Designing a minibinder against a bacterial TIGR02453 family protein

The binder covers a surface of the target, a bacterial TIGR02453 family protein, made mostly of loops, with many arginines and lysines and a few aromatic rings. The binder itself is a helical protein of 74 residues.

Target sequence: MIVFKGFSKETIDFLNNLKLNNSKGWFEANKEDYHKYLLRPFLELAEDLGPFMLSIDQHFNVTPKKIISRINRDIRFSRDKSPYRYNMWIAYKRIYKDWKTEPSYFFEIFPDFYHYGMGFYTIPREAINKLRKQIIEKDKEFMRINALYKRQKIFTIAGEKYKRILDNSLPDDLREWYQRKNIYFVCRKEIDDHFFSKNLLNDLMRDFKLIAPIYNCFLWLRDKMAVCDNSIKKGENKI

Starting binder: NTEERLDEFSKLGEDYFDSLVFELEDDDDDETDEELEEKADKSPKFQKFLKQMEKVMADPDDDDLVEKLYELMD

Predicted structure:
Amino acid sequence: MIVFKGFSKETIDFLNNLKLNNSKGWFEANKEDYHKYLLRPFLELAEDLGPFMLSIDQHFNVTPKKIISRINRDIRFSRDKSPYRYNMWIAYKRIYKDWKTEPSYFFEIFPDFYHYGMGFYTIPREAINKLRKQIIEKDKEFMRINALYKRQKIFTIAGEKYKRILDNSLPDDLREWYQRKNIYFVCRKEIDDHFFSKNLLNDLMRDFKLIAPIYNCFLWLRDKMAVCDNSIKKGENKI
Amino acid sequence: NTEERLDEFSKLGEDYFDSLVFELEDDDDDETDEELEEKADKSPKFQKFLKQMEKVMADPDDDDLVEKLYELMD
Repeated sequence: MIVFKGFSKETIDFLNNLKLNNSKGWFEANKEDYHKYLLRPFLELAEDLGPFMLSIDQHFNVTPKKIISRINRDIRFSRDKSPYRYNMWIAYKRIYKDWKTEPSYFFEIFPDFYHYGMGFYTIPREAINKLRKQIIEKDKEFMRINALYKRQKIFTIAGEKYKRILDNSLPDDLREWYQRKNIYFVCRKEIDDHFFSKNLLNDLMRDFKLIAPIYNCFLWLRDKMAVCDNSIKKGENKI
Repeated sequence: NTEERLDEFSKLGEDYFDSLVFELEDDDDDETDEELEEKADKSPKFQKFLKQMEKVMADPDDDDLVEKLYELMD
């Protein structure tokens, strides 16, 4: 098993140099550094983090090729015509083809900071409607999740909000969920000593586990009628 | 702000293309990144998206055009 020991100064140097010299010629001339200082640490992280992430959800895709971002950019619509990203990420979500609507965990690095968290790229309408119903009804599961969020100090709830107050009767802490068009949780950090050590892996495992109950709620919000029926059929037929 | 919306759509296009490349990746195939990108680019699914994105970029505040763009990614 590969053992992740952290990123290196050369990782950050490579990303900064790629940002400043963003061309195919420069990238090809520095491709060994890309493999050694950027890709290899991500592969090591994917190998070490995968078994832990399966303990959160046994259905996660943990295959390195499927969860690590590509360095190339499609620039057709971008004002920035740089052919390469200078960020890189790893994402965990269930095996499926709909890249934007499954809840996922993520870890992403930039030259000057990194962040990690969990949530939706685009929350489906049915899922947000289910969540809003839980909030209005003061559903026991949602209230437990909100209490968890309020106790922890690692993640901040994020996502675009409606400007108009959708329900004037809701207190501010519930509006933080209710008002959103999309929802995710993020921890942002400047490049620190943990980034350069195995402590980064330990931080990710600890913090991803901390919000696993919220992930499970999001997975349930995303579930289809067939999944819900299967849960009911497993011995909780009370009607 | 129109410029902010155009940047958001540009990033959406980048991410969608990446997702199509990831869908084409097969452990059994020895394809290069360039070959996979060409396959994704030529796919009917991506070509439909490109046509709709062109309309959205020309009128980014038209909610019907934007909704159709999102539907094509499903």

Every structure and outcome here is computed, and none has been checked by experiment. Each mutant is made from the running best, initially the starting binder, and compared with it.

Mutant 1. What does F17Y/E37V, in helices 1 and 2, do? Prediction: binding is reduced. Binder F17 rests against target D74, while binder E37 grazes target R70 and N72. The mutations add a hydroxyl and remove a negative charge, but the mutant cannot be placed reliably, so the cause stays open.

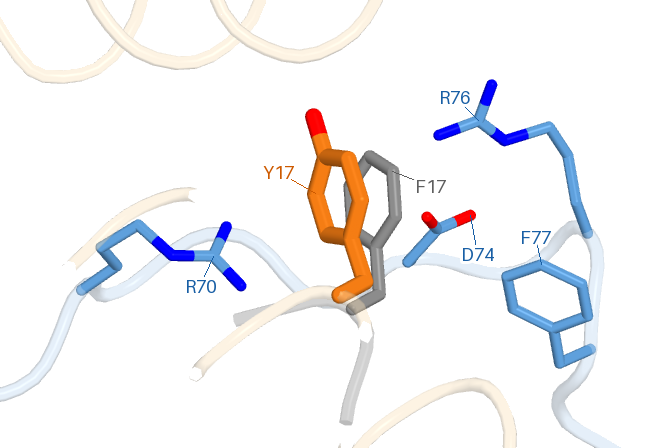
F17Y near target R70, D74, R76 and F77, with the old side chain gray, the new one orange and target residues blue. Each close-up shows one of several predicted models, with close polar atoms joined by dashes; the discussion ignores those that don't recur across predictions.

Mutant 2. What about E3G, near the start of helix 1? Prediction: binding is essentially unchanged. The salt bridge to target R79 goes, as does a hydrogen bond from binder S19 to target W99. Both appear dispensable, though the mutation is not kept.

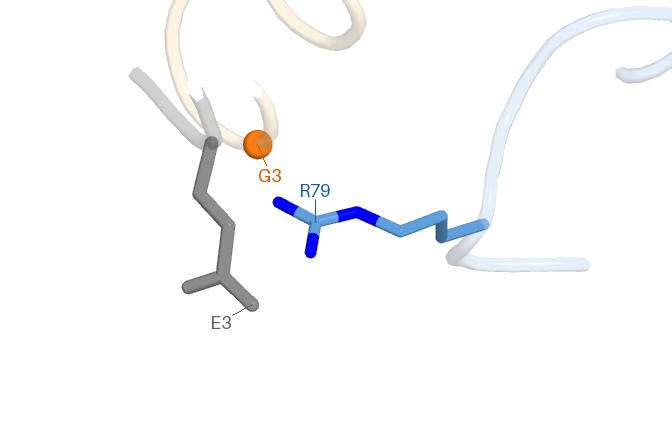
E3G beside target R79.

Mutant 3. How does F17A/F46V, in helices 1 and 3, fare? Prediction: the pair is harmful. The rings lie against target D74 and R76 respectively, and with smaller side chains no dependable pose emerges. Lost packing at either site could be responsible.

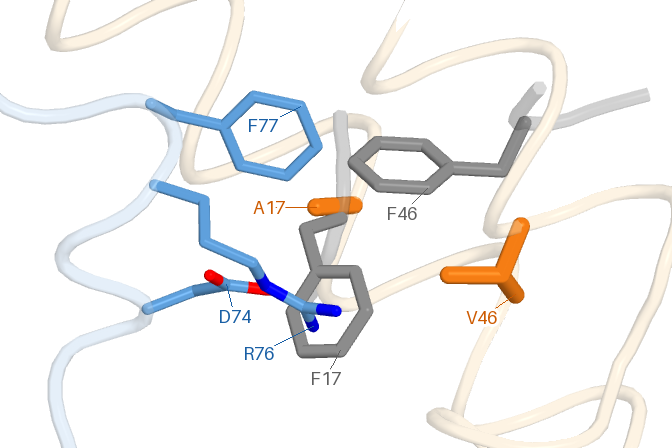
F17A/F46V with target D74, R76 and F77.

Mutant 4. What follows from V21Y in helix 1? Prediction: it is harmless. Tyrosine keeps valine's contact with target R70 and adds a hydrogen bond to target D74. Gains may be offset by losses elsewhere, including binder S10's packing against target F77. The running best keeps valine.

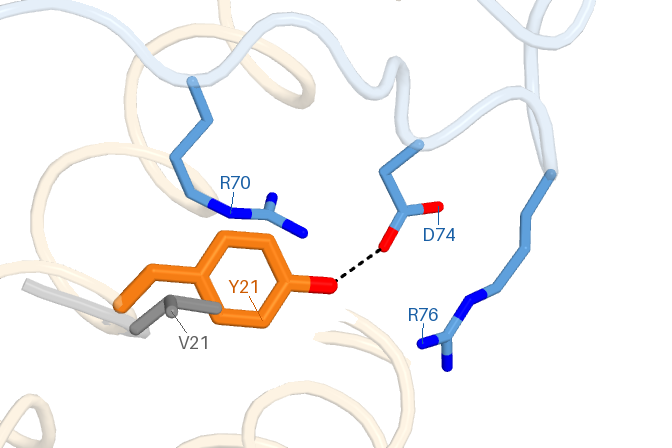
V21Y with target R70, D74 and R76.

Mutant 5. And E23V, further along that helix? Prediction: binding stays about the same. Glutamate touches target K97, whereas valine finds no lasting partner, so that contact seems to contribute little. The starting binder remains the running best.

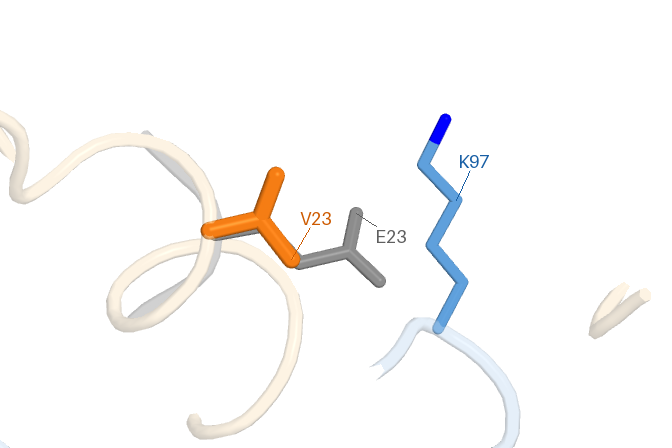
E23V beside target K97.

Mutant 6. What comes of S10A/D33E, in helices 1 and 2? Prediction: binding is improved. Alanine gives up serine's hydrogen bonding to the backbone of target F77 and S78, but packs against both residues. Glutamate preserves the salt bridge to target R70. Both new residues generally favor helices more than the old ones, which may help, though neither can be credited alone. This becomes the running best.

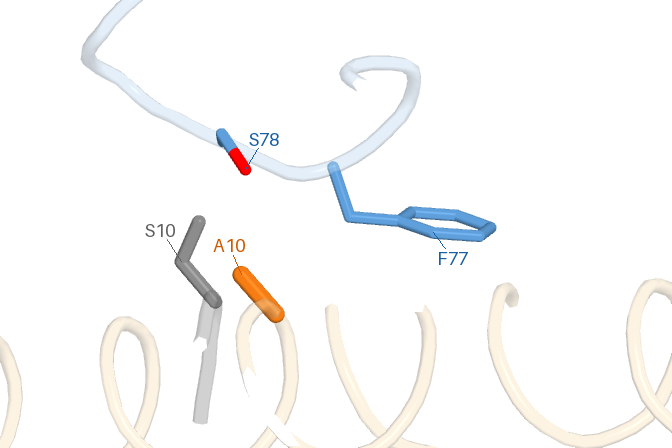
S10A with target F77 and S78.

Mutant 7. Where does D15N/L50Q, in helices 1 and 3, lead? Prediction: it destabilizes the complex. Binder D15 lies against target W99 and Y121, hydrogen bonding to the latter, and binder L50 meets target R76 and F77. The mutant's placement is uncertain; removing a charge or making a nonpolar contact polar could each be costly.

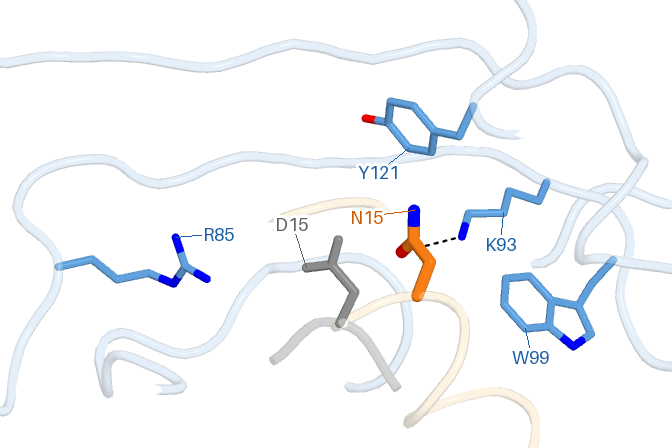
D15N among target R85, K93, W99 and Y121.

Mutant 8. What happens with G13F in helix 1? Prediction: binding is greatly improved. Glycine makes no steady contact, while the new ring packs against target D74, R76 and F77. It probably fills vacant space along this loop, burying surface against an aromatic ring and an arginine. The gain comes even though binder L12, L50 and M73 lose packing with target W99, R76 and K100 respectively. G13F joins the running best.

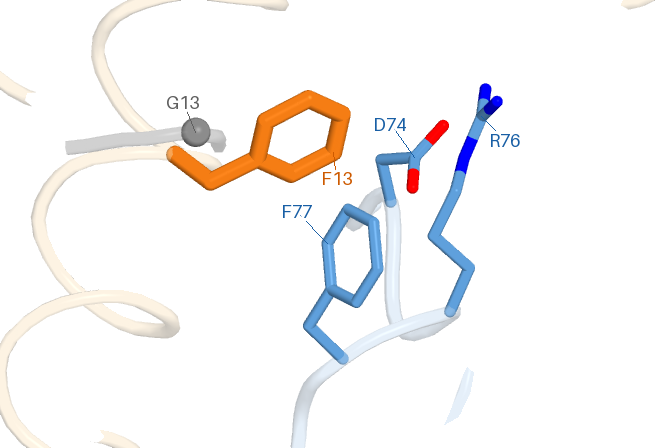
G13F with target D74, R76 and F77.

Mutant 9. How does the complex respond to D18E/F22W, both in helix 1? Prediction: it is less stable. Binder D18 forms salt bridges with target R70 and R85, but glutamate keeps only R70. At binder position 22, packing moves from target S69 and R70 to K66, while hydrogen bonding to K66 persists. Each mutation preserves chemical class, so size may be the difficulty.

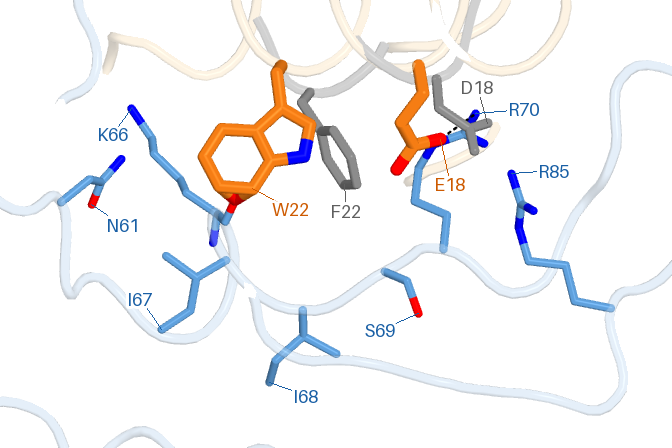
D18E/F22W with target residues including K66, S69, R70 and R85.

Mutant 10. What is the effect of D7V, early in helix 1? Prediction: it is very harmful. Aspartate forms a salt bridge with target R79, which valine cannot do, and no reliable binding arrangement is found. Binder E3 pairs with the same arginine yet was replaceable in the starting binder, suggesting that position 7 holds the more important charge.

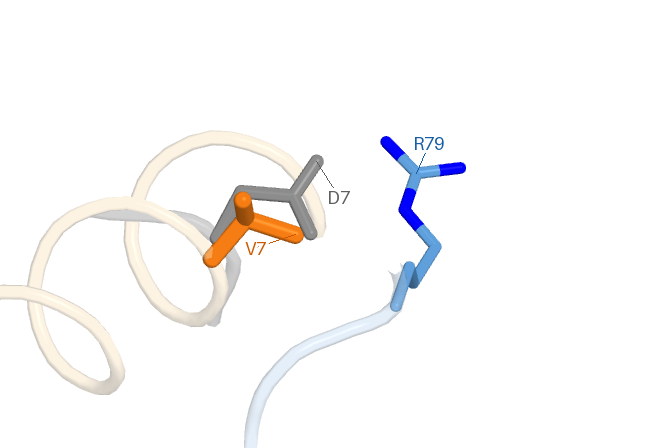
D7V beside target R79, with the mutant laid onto the earlier design's pose.

Mutant 11. What should we expect of F13W/F17V, a helical turn apart? Prediction: binding is sharply reduced. Both phenylalanines touch target D74, and binder F13 also meets target R76 and F77. Tryptophan may be too bulky, or valine too small, but there is no trustworthy pose to consult.

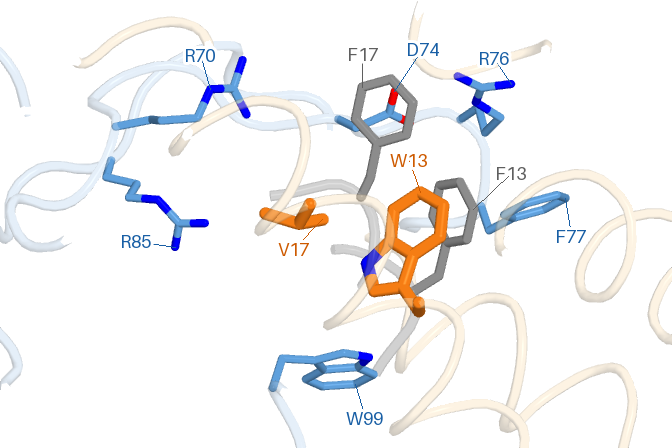
F13W/F17V laid onto the earlier design's pose, near target residues including D74, R76 and F77.

Mutant 12. And F17M/V21A, on the same face of helix 1? Prediction: the pair strongly destabilizes the complex. Methionine still touches target D74, and alanine still touches target R70. The retained contacts do not explain so large a loss.

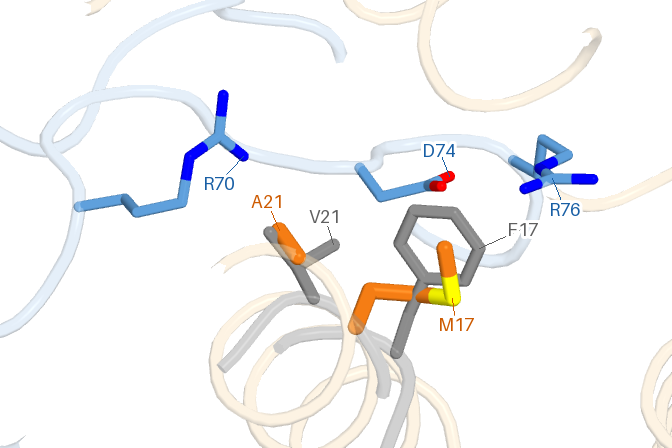
F17M/V21A with target R70, D74 and R76.

Mutant 13. What does E71Y/M73R do, in helix 4 and the tail beyond it? Prediction: it reduces binding. Binder E71 only brushes target K100, but binder M73 packs against target W99 and makes backbone hydrogen bonds with W99 and K100. Neither replacement holds a steady contact. The binder also shifts, losing contacts at its own D15 and F22, which suggests that this end helps to seat helix 1.

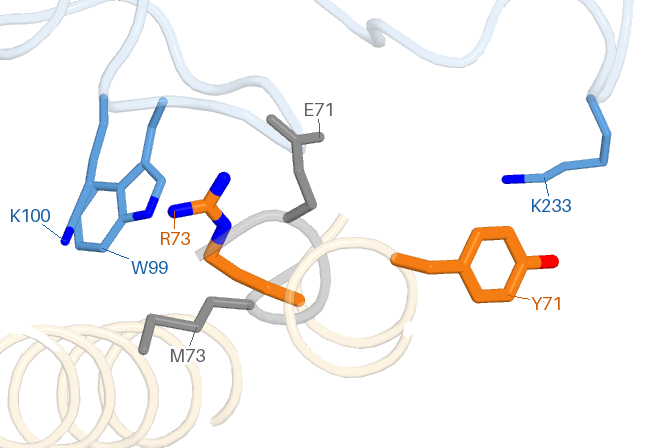
E71Y/M73R with target W99, K100 and K233.

Mutant 14. How about F13A/E71D, in helices 1 and 4? Prediction: the combination is harmful. Alanine reaches target F77 but no longer D74 or R76, and position 71 loses its faint touch on target K100. The packing lost in mutant 8 returns, while a salt bridge from binder E34 to target K24 disappears. Given mutant 8, the missing ring is the likelier cause, though it is not isolated here.

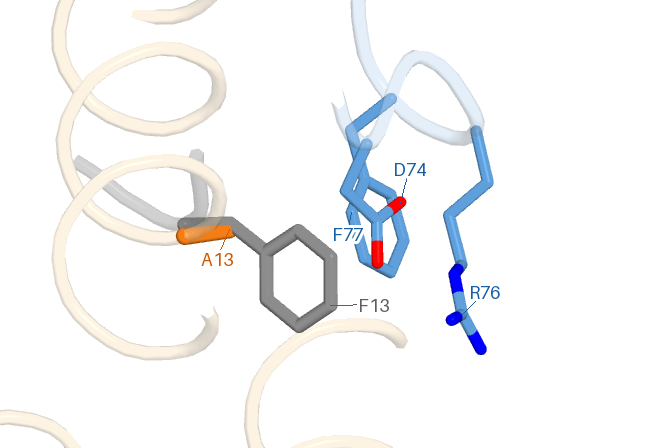
F13A with target D74, R76 and F77.

Mutant 15. What results from Y16W/E34D, in helices 1 and 2? Prediction: binding is greatly reduced. Tryptophan rests against target W99, as tyrosine does, while the shorter aspartate loses the salt bridge to target K24 and scarcely reaches it. Lost reach, added bulk or both may be responsible.

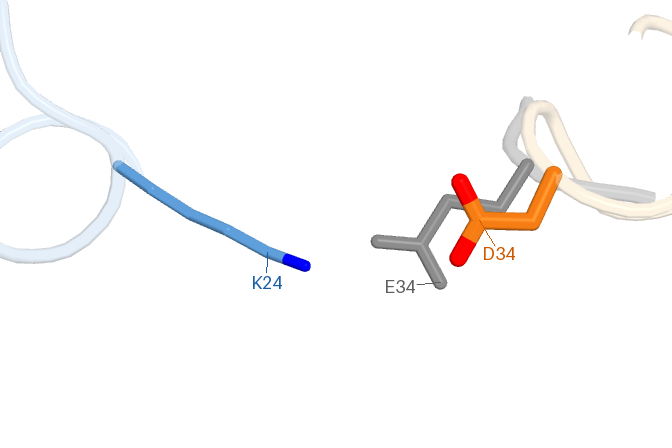
E34D beside target K24.

The best design overall is mutant 8, which carries S10A/G13F/D33E. It has a confidently modelled interface and is predicted to bind far better than the starting binder.

Final binder: NTEERLDEFAKLFEDYFDSLVFELEDDDDDETEEELEEKADKSPKFQKFLKQMEKVMADPDDDDLVEKLYELMD

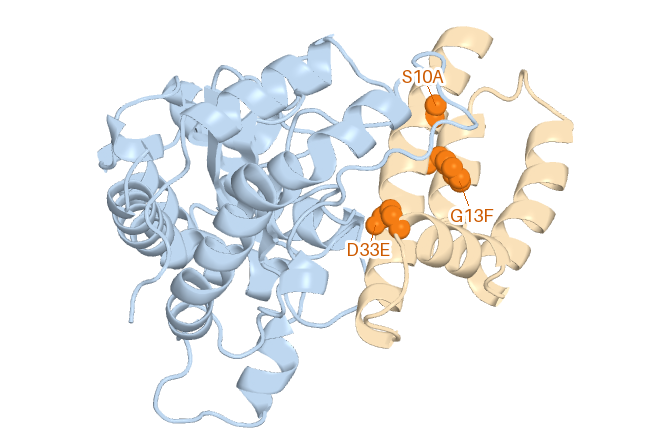
The whole final complex, with the target pale blue, the binder pale orange and side chains that differ from the start as orange spheres.

What, then, does this target want? The predictions favor an interface carried by binder helix 1, with phenylalanine at position 13 against target D74, R76 and F77, and aspartate at position 7 facing target R79. Single mutations support both choices. Binder A10 and E33 are favored as a pair, while positions 3, 21 and 23 each tolerate the one replacement tried alone.

With less certainty, because they change only in pairs, the predictions favor keeping the binder's aromatic Y16, F17, F22 and F46, its nonpolar L50 and M73, and its D15 beside target W99 and Y121. They also favor acids of suitable length: binder D18 for target R70 and R85, and binder E34 for target K24. They argue against removing the charge at binder position 7, resizing the ring at 13, or replacing F17, which fares worse in every combination tried.